An arginine on one helix of Doc, a toxin from Actinomycetes, stands out in the site studied here, where charged side chains border a stretch of aromatic and aliphatic ones. The binder is an antibody Fv with two chains, VH and VL.

Target sequence: MHYLTLPQLLNLAERLGAAEVRDYGLLDSALARPQSSVFGQDAYPDVWQKAAALMESLARNHALVDGNKRLSWYATWVFLHLNGHPLDADFDVDEAEAFVLDVCQGALDVPKIAAQLPRFAR

Starting design: VH: QVQLVESGGGVVQPGRSLRLSCAASGFTSDLYEMHWVRQAPGKGLEWVAIISLFGPEKYYADSVKGRFTISRDNSKNTLHLQMNSLRAEDTAIYYCARDIVIYLPGENDNDLYVWGQGTTVTVSS VL: QSVLTQPPSVSEAPRQRVTISCSGSSSNIRYNSVNWYQQFPGKAPKLLIYYNNERPSGVSDRFSGSKSGTSASLAISGLQSEDEAYYYCAAFDSSLYGDVFGGGTKLTVL

Folding the sequences together gives this model.
């Protein structure tokens, strides 16, 4: 399992034009969440739940001054790509935008985010 | 070995169109951005267009906006630049370039930003 | 006019040191990484420095990069005739949503 590091996440934010960080600790927290354990067991046992946990944290914790929504989408798909699940190059952009907005507004919890992410995979 | 090979350049009259292609091979990562950069005779490098990671976002220099379109065909591992309404000032060598956005531990850092050899576009009457 | 400003040329004697400056703004160099490219006449550019001061494998440690505020600098020590080339700085520009280049600096080894 390949996890994103803070330098990798910051580089991605830079390329998205979202390099102004309000709270680096919130970025660290989001990056740590997929690796969480509860009583010695993986809190997010599959790659989709790990991706969903990352996405939810980045979308909702407001670590950047601007661009949190875009970072949450792209960072999630970078994570999935590194773990063998590349984004479909022809994904429906409007459907993805609506999905990310639902994540940002708290309309979807981790299990529901995880269930929807595969719809965008190649 | 990451390799980029441009094609499609030529001599055309002002107002005509050309389509440039960039064939890519040897990629060790799919996490990259693709760029078109041009260099007019005796001049410096000028950024022209970028297609973002995964392909939905496209950005253009003001000098070409509305006339040029960047596109990416992942099934053929090719990058294209459709150049319409060509002007004399578009005369240049056009390079494609690949910028790996996420650097993995152990990757060859000679492949972080790779340039093709260029294809020449001349716009003259 | 290039968005990033470089001197058009620099020259220095063999075995000496030269620096090439690159001036930008808060929309590029201040918050974004600087790359440097080396270009020999008739050839494609090649990455020389990335992330402000990192060297790809195979690039001599005679080349070093630095960044302060909205300016970057490339230093070349122990100058050799094979260092004669054009050198370009570049950075992502958040207001243009694209890479911007300096005008290039021609290095002559005297």
């Amino acid at each position: 399992m390949h996890y994103l590091t803070l330098p990798q996440l910051l580089n991605l934010a830079e390329r998205l034009g979202a390099a102004e960080v309000r709270d680096y600790g919130l970025l660290d927290s989001a990056l740590a969440r997929p690796q969480s354990s509860v009583f010695g067991q993986d809190a997010y046992p599959d790659v989709w739940q790990k991706a969903a946990a990352l996405m939810e944290s980045l979308a909702r914790n407001h670590a950047l001054v601007d661009g949190n929504k875009r970072l949450s989408w792209y960072a999630t798909w970078v994570f999935l790509h590194l773990n063998g699940h590349p984004l479909d190059a022809d994904f429906d952009v409007d459907e993805a935008e609506a999905f990310v907005l639902d994540v940002c507004q708290g309309a979807l919890d981790v299990p529901k985010i995880a269930a929807q992410l595969p719809r965008f995979a190649r | 070995q990451v390799q980029l090979v441009e094609s499609g350049g030529g001599v055309v009259q002002p107002g005509r169109s050309l389509r440039l292609s960039c064939a890519a091979s040897g990629f060790t990562s799919d996490l990259y951005e693709m760029h078109w950069v041009r260099q007019a005779p005796g001049k410096g490098l000028e950024w022209v267009a970028i297609i973002s990671l995964f392909g939905p976002e496209k950005y253009y220099a003001d000098s070409v906006k509305g006339r040029f379109t960047i596109s990416r065909d992942n099934s053929k591992n090719t990058l294209h630049l459709q150049m319409n309404s060509l002007r004399a000032e578009d005369t240049a060598i056009y390079y494609c370039a690949r910028d790996i956005v996420i650097y993995l531990p152990g990757e060859n850092d000679n492949d972080l930003y790779v340039w093709g050899q260029g294809t020449t576009v001349t716009v003259s009457s | 006019q290039s968005v990033l400003t470089q001197p058009p040329s620099v020259s220095e004697a063999p075995r000496q040191r030269v620096t090439i400056s690159c001036s930008g703004s808060s929309s590029n160099i201040r918050y974004n990484s600087v790359n440097w490219y080396q270009q020999f006449p008739g050839k494609a550019p090649k990455l020389l420095i990335y992330y402000n001061n990192e060297r790809p494998s195979g690039v001599s440690d005679r080349f070093s990069g630095s960044k302060s505020g909205t300016s970057a600098s490339l230093a070349i020590s122990g100058l050799q005739s094979e260092d004669e080339a054009y050198y370009y700085c570049a950075a992502f520009d958040s207001s243009l949503y694209g890479d911007v280049f300096g005008g290039g600096t021609k290095l002559t080894v005297l």

Numbering is sequential along each chain. Binder residues carry a VH or VL label, and all others belong to the target. That arginine, R15, initially forms salt bridges with VH E33, VH D99 and VL D99.

All structures and changes in binding described here come from computation, not measurement. Each mutant is built from and compared with the reference, the best design up to that point.

## VH 30 and VL 92

Problem: What happens with D to Y at position 30 of VH and F to W at position 92 of VL?

Solution: The predicted effect is strongly negative. In the reference, VH D30 rests against H81 and VL F92 against R15. Both replacements are bulkier and might crowd the interface, but the mutant cannot be placed reliably on the target, so its contacts are unknown.

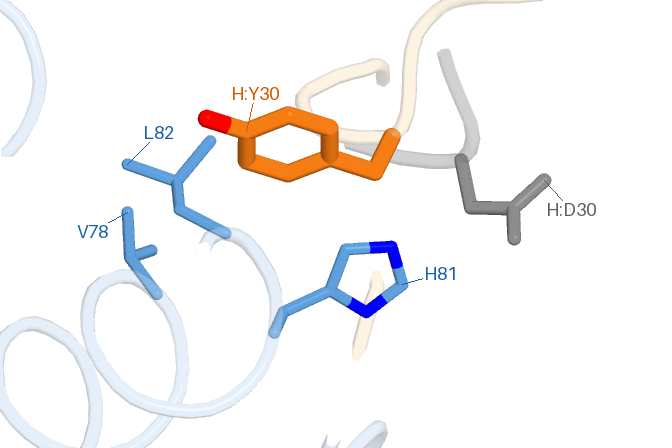
D to Y at VH position 30, overlaid on the reference pose near V78, H81 and L82, with the old side chain gray, the new one orange and target residues blue. Only one of the repeated predictions is pictured each time, with dashes for its possible hydrogen bonds; the text goes by what most predictions agree on, which may be fewer bonds.

## VH 29 and VH 99

Problem: How does VH respond to S to D at position 29 and D to L at position 99?

Solution: The pair is predicted to stabilize the complex greatly, and both mutations enter the reference. VH D29 hydrogen-bonds to H81, where serine made no lasting contact. VH L99 trades a salt bridge for packing against R15, while VL F92 loses its packing there. With other acidic partners around R15, this aspartate may have been costly to bury, though either mutation could supply the gain.

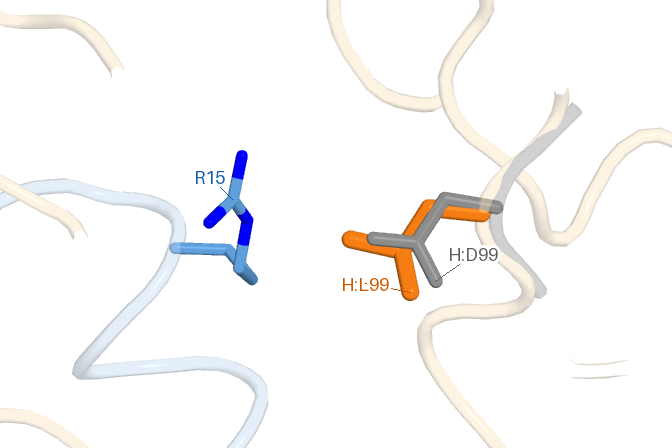
D to L at VH position 99, beside R15.

## VH 30 and VL 51

Problem: What follows from D to G at position 30 of VH and Y to R at position 51 of VL?

Solution: Predicted binding is essentially unchanged. VH D30 had a salt bridge to R122, and VL Y51 packed against N11 and hydrogen-bonded to it. Neither replacement keeps a steady contact. These interactions may be dispensable, or offset by new packing of VH E57 on Y74 and VL F92 on R15.

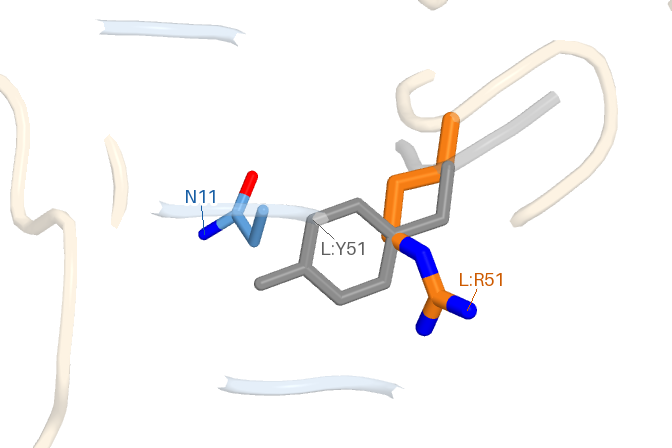
Y to R at VL position 51, beside N11.

## VH 99 and VL 97

Problem: Consider L to M at position 99 of VH with Y to S at position 97 of VL. What changes?

Solution: The predicted effect is neutral. Methionine, also nonpolar, lies against R15 as leucine does. VL Y97 only grazes L16, G17 and R70 in this reference, so serine probably has little to lose.

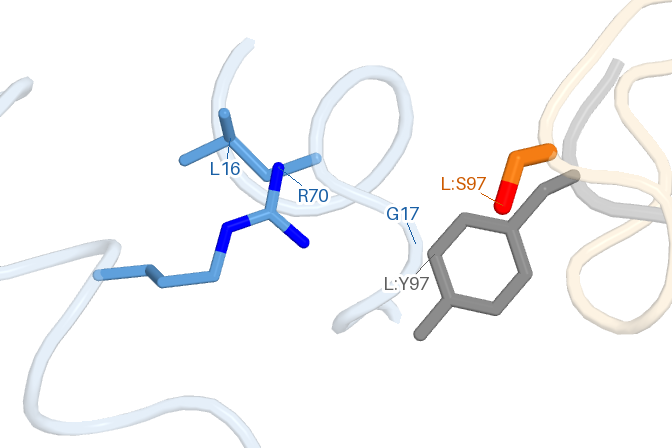
Y to S at VL position 97, near L16, G17 and R70.

## VH 31 and VH 104

Problem: What do L to H at position 31 and L to R at position 104, both in VH, do?

Solution: They are predicted to destabilize the complex. VH L31 nestles against V78, H81 and L82, whereas histidine keeps only H81. VH R104 packs against L82, which leucine merely brushed. Polar side chains plausibly suit this greasy patch poorly.

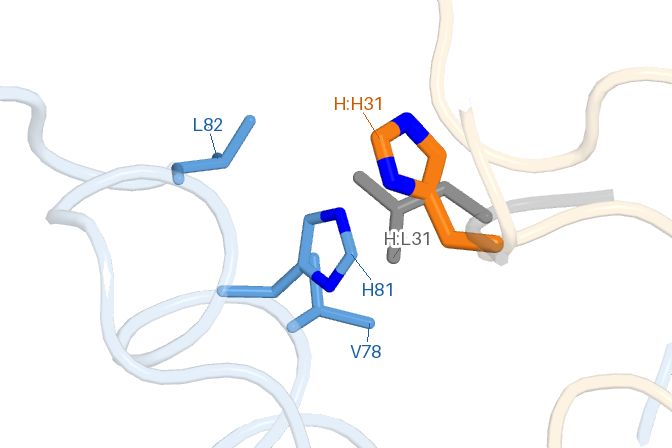
L to H at VH position 31, near V78, H81 and L82.

## VH 104 and VL 99

Problem: How does the complex fare with L to M at position 104 of VH and D to V at position 99 of VL?

Solution: The predicted effect is negative. VH M104 gains packing on L82, but VL V99 hardly reaches R15, where aspartate formed a salt bridge. Losing that charge pair is a likely cause, although the methionine could also contribute.

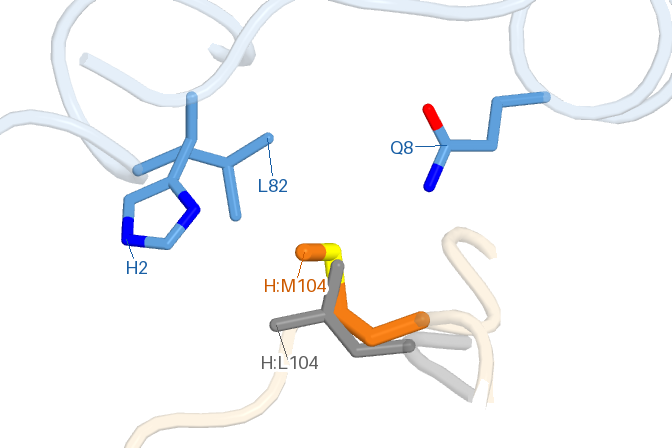
L to M at VH position 104, near H2, Q8 and L82.

## VH 56 and VL 33

Problem: What results from P to I at position 56 of VH and S to R at position 33 of VL?

Solution: The predicted effect is positive, and this mutant becomes the reference. Proline scarcely met Y74, while VH I56 packs against the hydrophobic Y74, L87 and F91. VL R33 keeps the backbone hydrogen bond to E14, adds a salt bridge and packing there, and also packs against and hydrogen-bonds to N11. Nearby, VH L53 settles onto Y74. Either mutation could explain the gain.

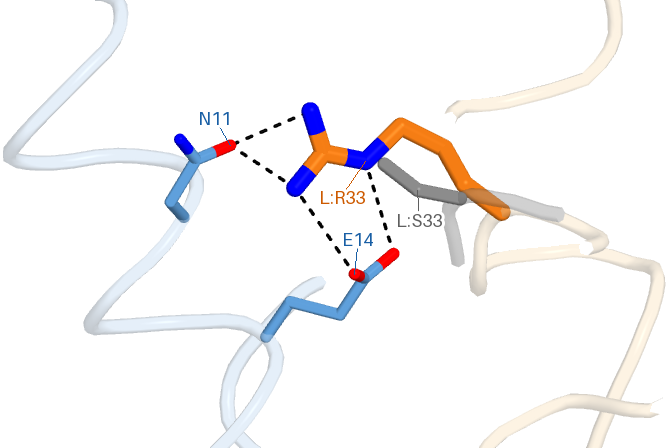
S to R at VL position 33, beside N11 and E14.

## VH 52 and VL 33

Problem: What is the effect of S to T at position 52 of VH with R to S at position 33 of VL?

Solution: Little changes in predicted binding. VH T52 skims Y74, as serine did. VL S33 gives up the salt bridge and N11 contacts but still hydrogen-bonds to E14. This suggests that the preceding gain owes more to VH I56 than to the arginine.

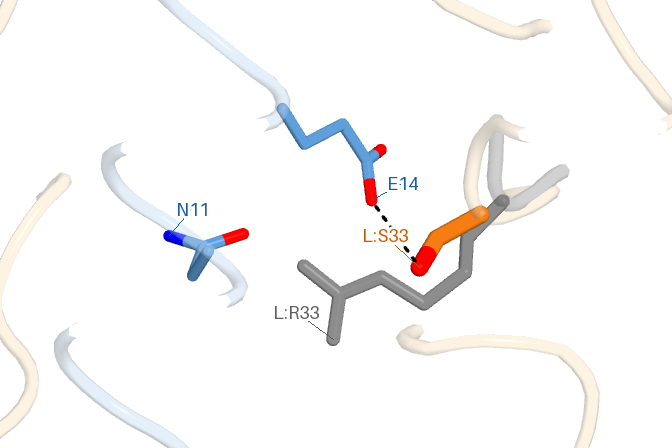
R to S at VL position 33, next to N11 and E14.

## VH 57 and VH 102

Problem: In VH, what comes of E to N at position 57 and I to Y at position 102?

Solution: This combination is predicted to destabilize the complex. VH N57 retains the hydrogen bond to Y74 but loses the salt bridge to R70. VH Y102 keeps packing on Q8 and V78, reaches L4 and L82, and hydrogen-bonds to Q8. However, the backbone hydrogen bond from VH Y103 to Q8 disappears, perhaps because the larger ring shifts the CDR-H3 loop.

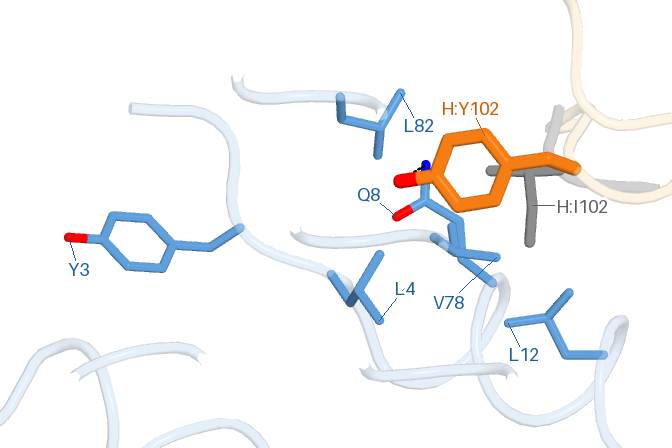
I to Y at VH position 102, among Y3, L4, Q8, L12, V78 and L82.

## VH 54 and VL 33

Problem: What if F to L at position 54 of VH accompanies R to S at position 33 of VL?

Solution: The mutant is predicted to bind about as well as the reference. VH L54 holds W77, V78 and H81 but releases Y74 and L87. New contacts from VH S52, VH L53 and VH E57 may compensate. VL S33 again trades the salt bridge for hydrogen bonding to E14.

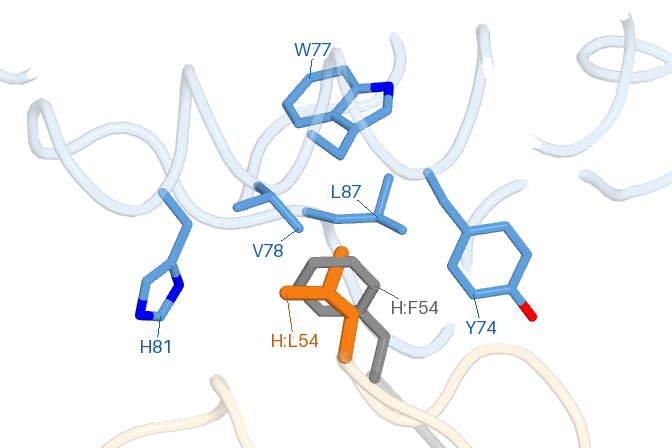
F to L at VH position 54, among Y74, W77, V78, H81 and L87.

## VH 99 and VL 33

Problem: How do L to G at position 99 of VH and R to S at position 33 of VL combine?

Solution: No clear shift in binding is predicted. Glycine loses the packing against R15, and VL S33 behaves as before. Leucine's packing therefore seems inessential, and the earlier large gain may reflect removing VH D99 or adding VH D29.

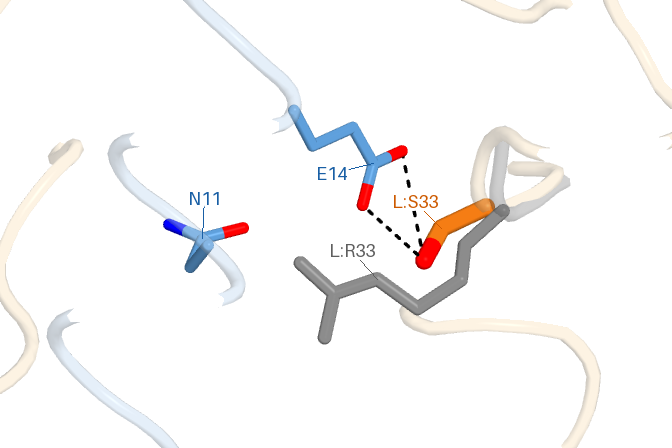
R to S at VL position 33, shown with N11 and E14.

## VH 53 and VL 33

Problem: What do L to S at position 53 of VH and R to I at position 33 of VL bring?

Solution: They are predicted to destabilize the complex severely. VH S53 loses the packing on Y74, and VH I56 slips off L87. VL I33 still packs against N11 and E14 and keeps its backbone hydrogen bond, but lacks the polar side chain that serine and arginine both offer E14. Either loss could be responsible.

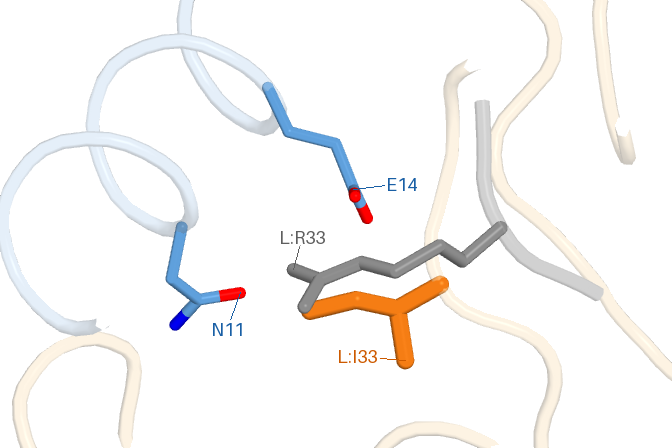
R to I at VL position 33, beside N11 and E14.

## VH 57 and VH 103

Problem: Take E to R at position 57 and Y to P at position 103 of VH. What happens?

Solution: The predicted effect is negative. VH R57 loses the R70 salt bridge and the Y74 hydrogen bond, and may be repelled by R70. VH P103 loses the backbone hydrogen bond to Q8, consistent with proline's rigid ring and missing amide hydrogen.

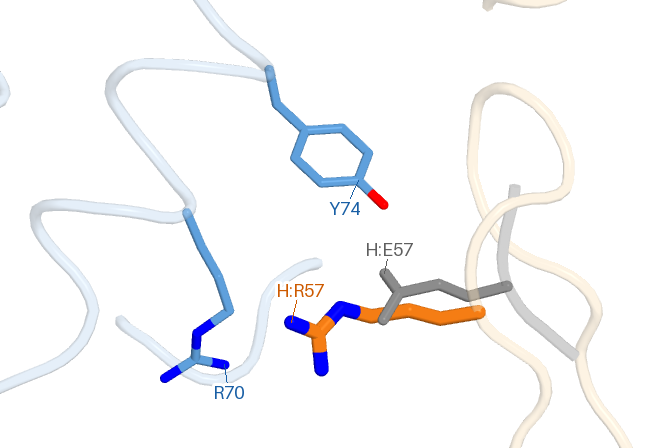
E to R at VH position 57, near R70 and Y74.

## VH 56 and VH 102

Problem: How does VH respond to I to L at position 56 and I to M at position 102?

Solution: The mutant is predicted to destabilize the complex. VH L56 keeps isoleucine's partners, and VH M102 adds L12 to Q8 and V78. Yet VH Y103 again loses its backbone hydrogen bond to Q8, hinting that the branched VH I102 helps position the loop.

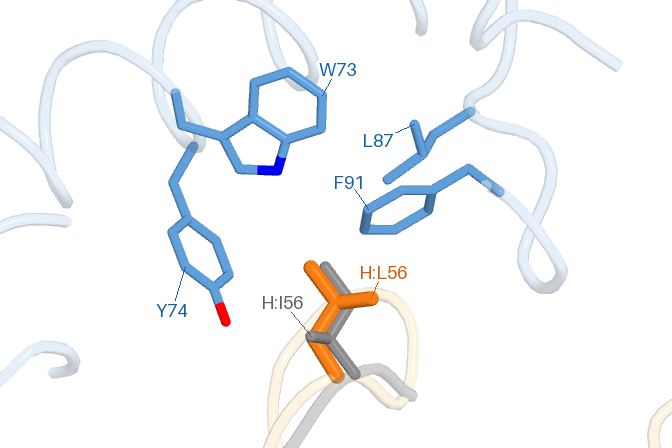
I to L at VH position 56, near W73, Y74, L87 and F91.

## VH 31 and VL 92

Problem: What follows from L to W at position 31 of VH and F to I at position 92 of VL?

Solution: A large negative effect is predicted. VH W31 still contacts V78, H81 and L82, and VL I92 keeps R15 while exchanging G17 for E14. VL Y97 loses its packing on L16 and hydrogen bond to R70. These changes do not readily explain so large a drop.

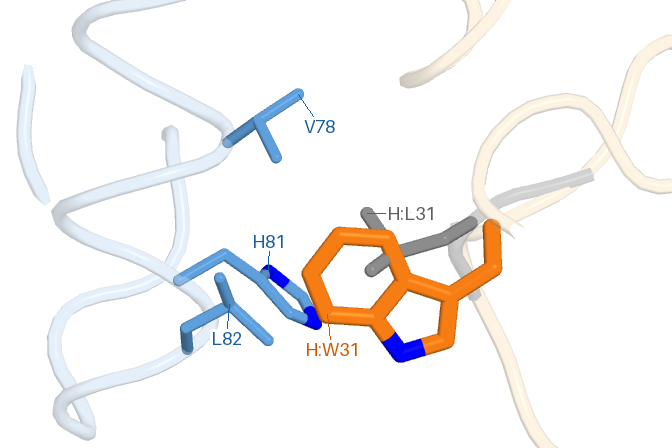
L to W at VH position 31, near V78, H81 and L82.

## VH 59 and VL 32

Problem: What results from Y to E at position 59 of VH and N to Y at position 32 of VL?

Solution: The two are predicted to be neutral together. VH E59 makes no stable contact, where tyrosine had only brushed R70. VL Y32 extends asparagine's packing on E14 to G17 and A19 and hydrogen-bonds to the G17 backbone. Any benefit may be offset by VH I56 leaving L87.

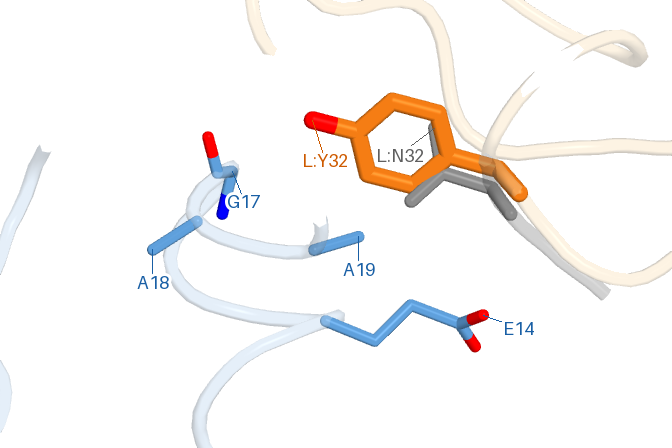
N to Y at VL position 32, near E14, G17, A18 and A19.

## VH 50 and VL 51

Problem: What is the effect of I to E at position 50 of VH and Y to Q at position 51 of VL?

Solution: Predicted binding stays level. VH E50, like isoleucine, hardly contacts R15 and forms no salt bridge. VL Q51 gives up tyrosine's packing and hydrogen bond with N11, again suggesting that they are dispensable.

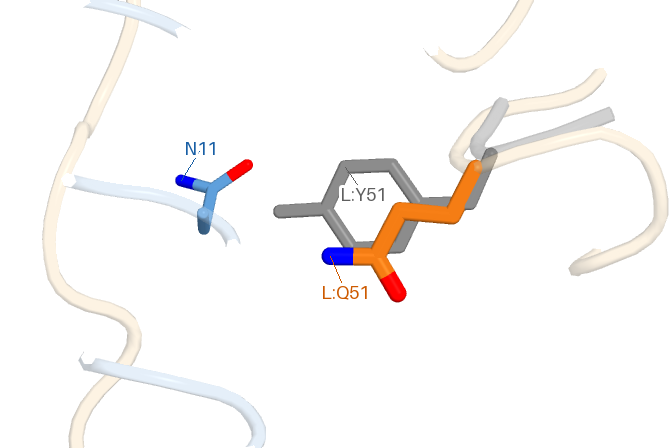
Y to Q at VL position 51, beside N11.

## What the predictions favor

The best design carries S to D at position 29, P to I at position 56 and D to L at position 99 of VH, plus S to R at position 33 of VL. It is predicted to bind far better than the start, with a confidently modelled interface.

Final design: VH: QVQLVESGGGVVQPGRSLRLSCAASGFTDDLYEMHWVRQAPGKGLEWVAIISLFGIEKYYADSVKGRFTISRDNSKNTLHLQMNSLRAEDTAIYYCARLIVIYLPGENDNDLYVWGQGTTVTVSS VL: QSVLTQPPSVSEAPRQRVTISCSGSSSNIRYNRVNWYQQFPGKAPKLLIYYNNERPSGVSDRFSGSKSGTSASLAISGLQSEDEAYYYCAAFDSSLYGDVFGGGTKLTVL

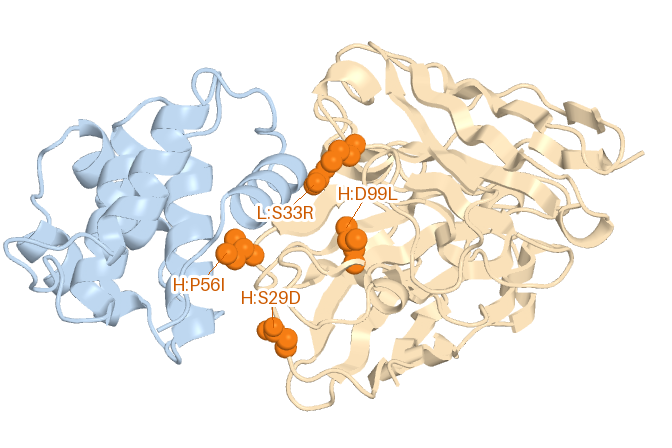
The whole final complex, with the target pale blue, the binder pale orange and side chains that differ from the start as orange spheres.

Because the mutations come in pairs, preferences at single positions are inferences. The predictions favor hydrophobic cover for the surface from Y74 to F91: leucine at VH 31 and VH 53, phenylalanine or leucine at VH 54, and isoleucine at VH 56. Isoleucine at VH 102 is favored too, along with the neighboring backbone hydrogen bond to Q8.

Among polar contacts, they favor VH D29 by H81, VH E57 by R70, and serine or arginine at VL 33 by E14. R15 is best met by the acidic VH E33 and VL D99, with phenylalanine at VL 92 and an uncharged residue at VH 99. VL 51 appears tolerant.

The changes to avoid are polar or oversized replacements at VH 31, shrinking VH 53 to serine, removing the charge at VH 57 or VL 99, replacing VL F92, and disturbing the backbone around VH 102 and VH 103. Extra contacts alone do not ensure better predicted binding.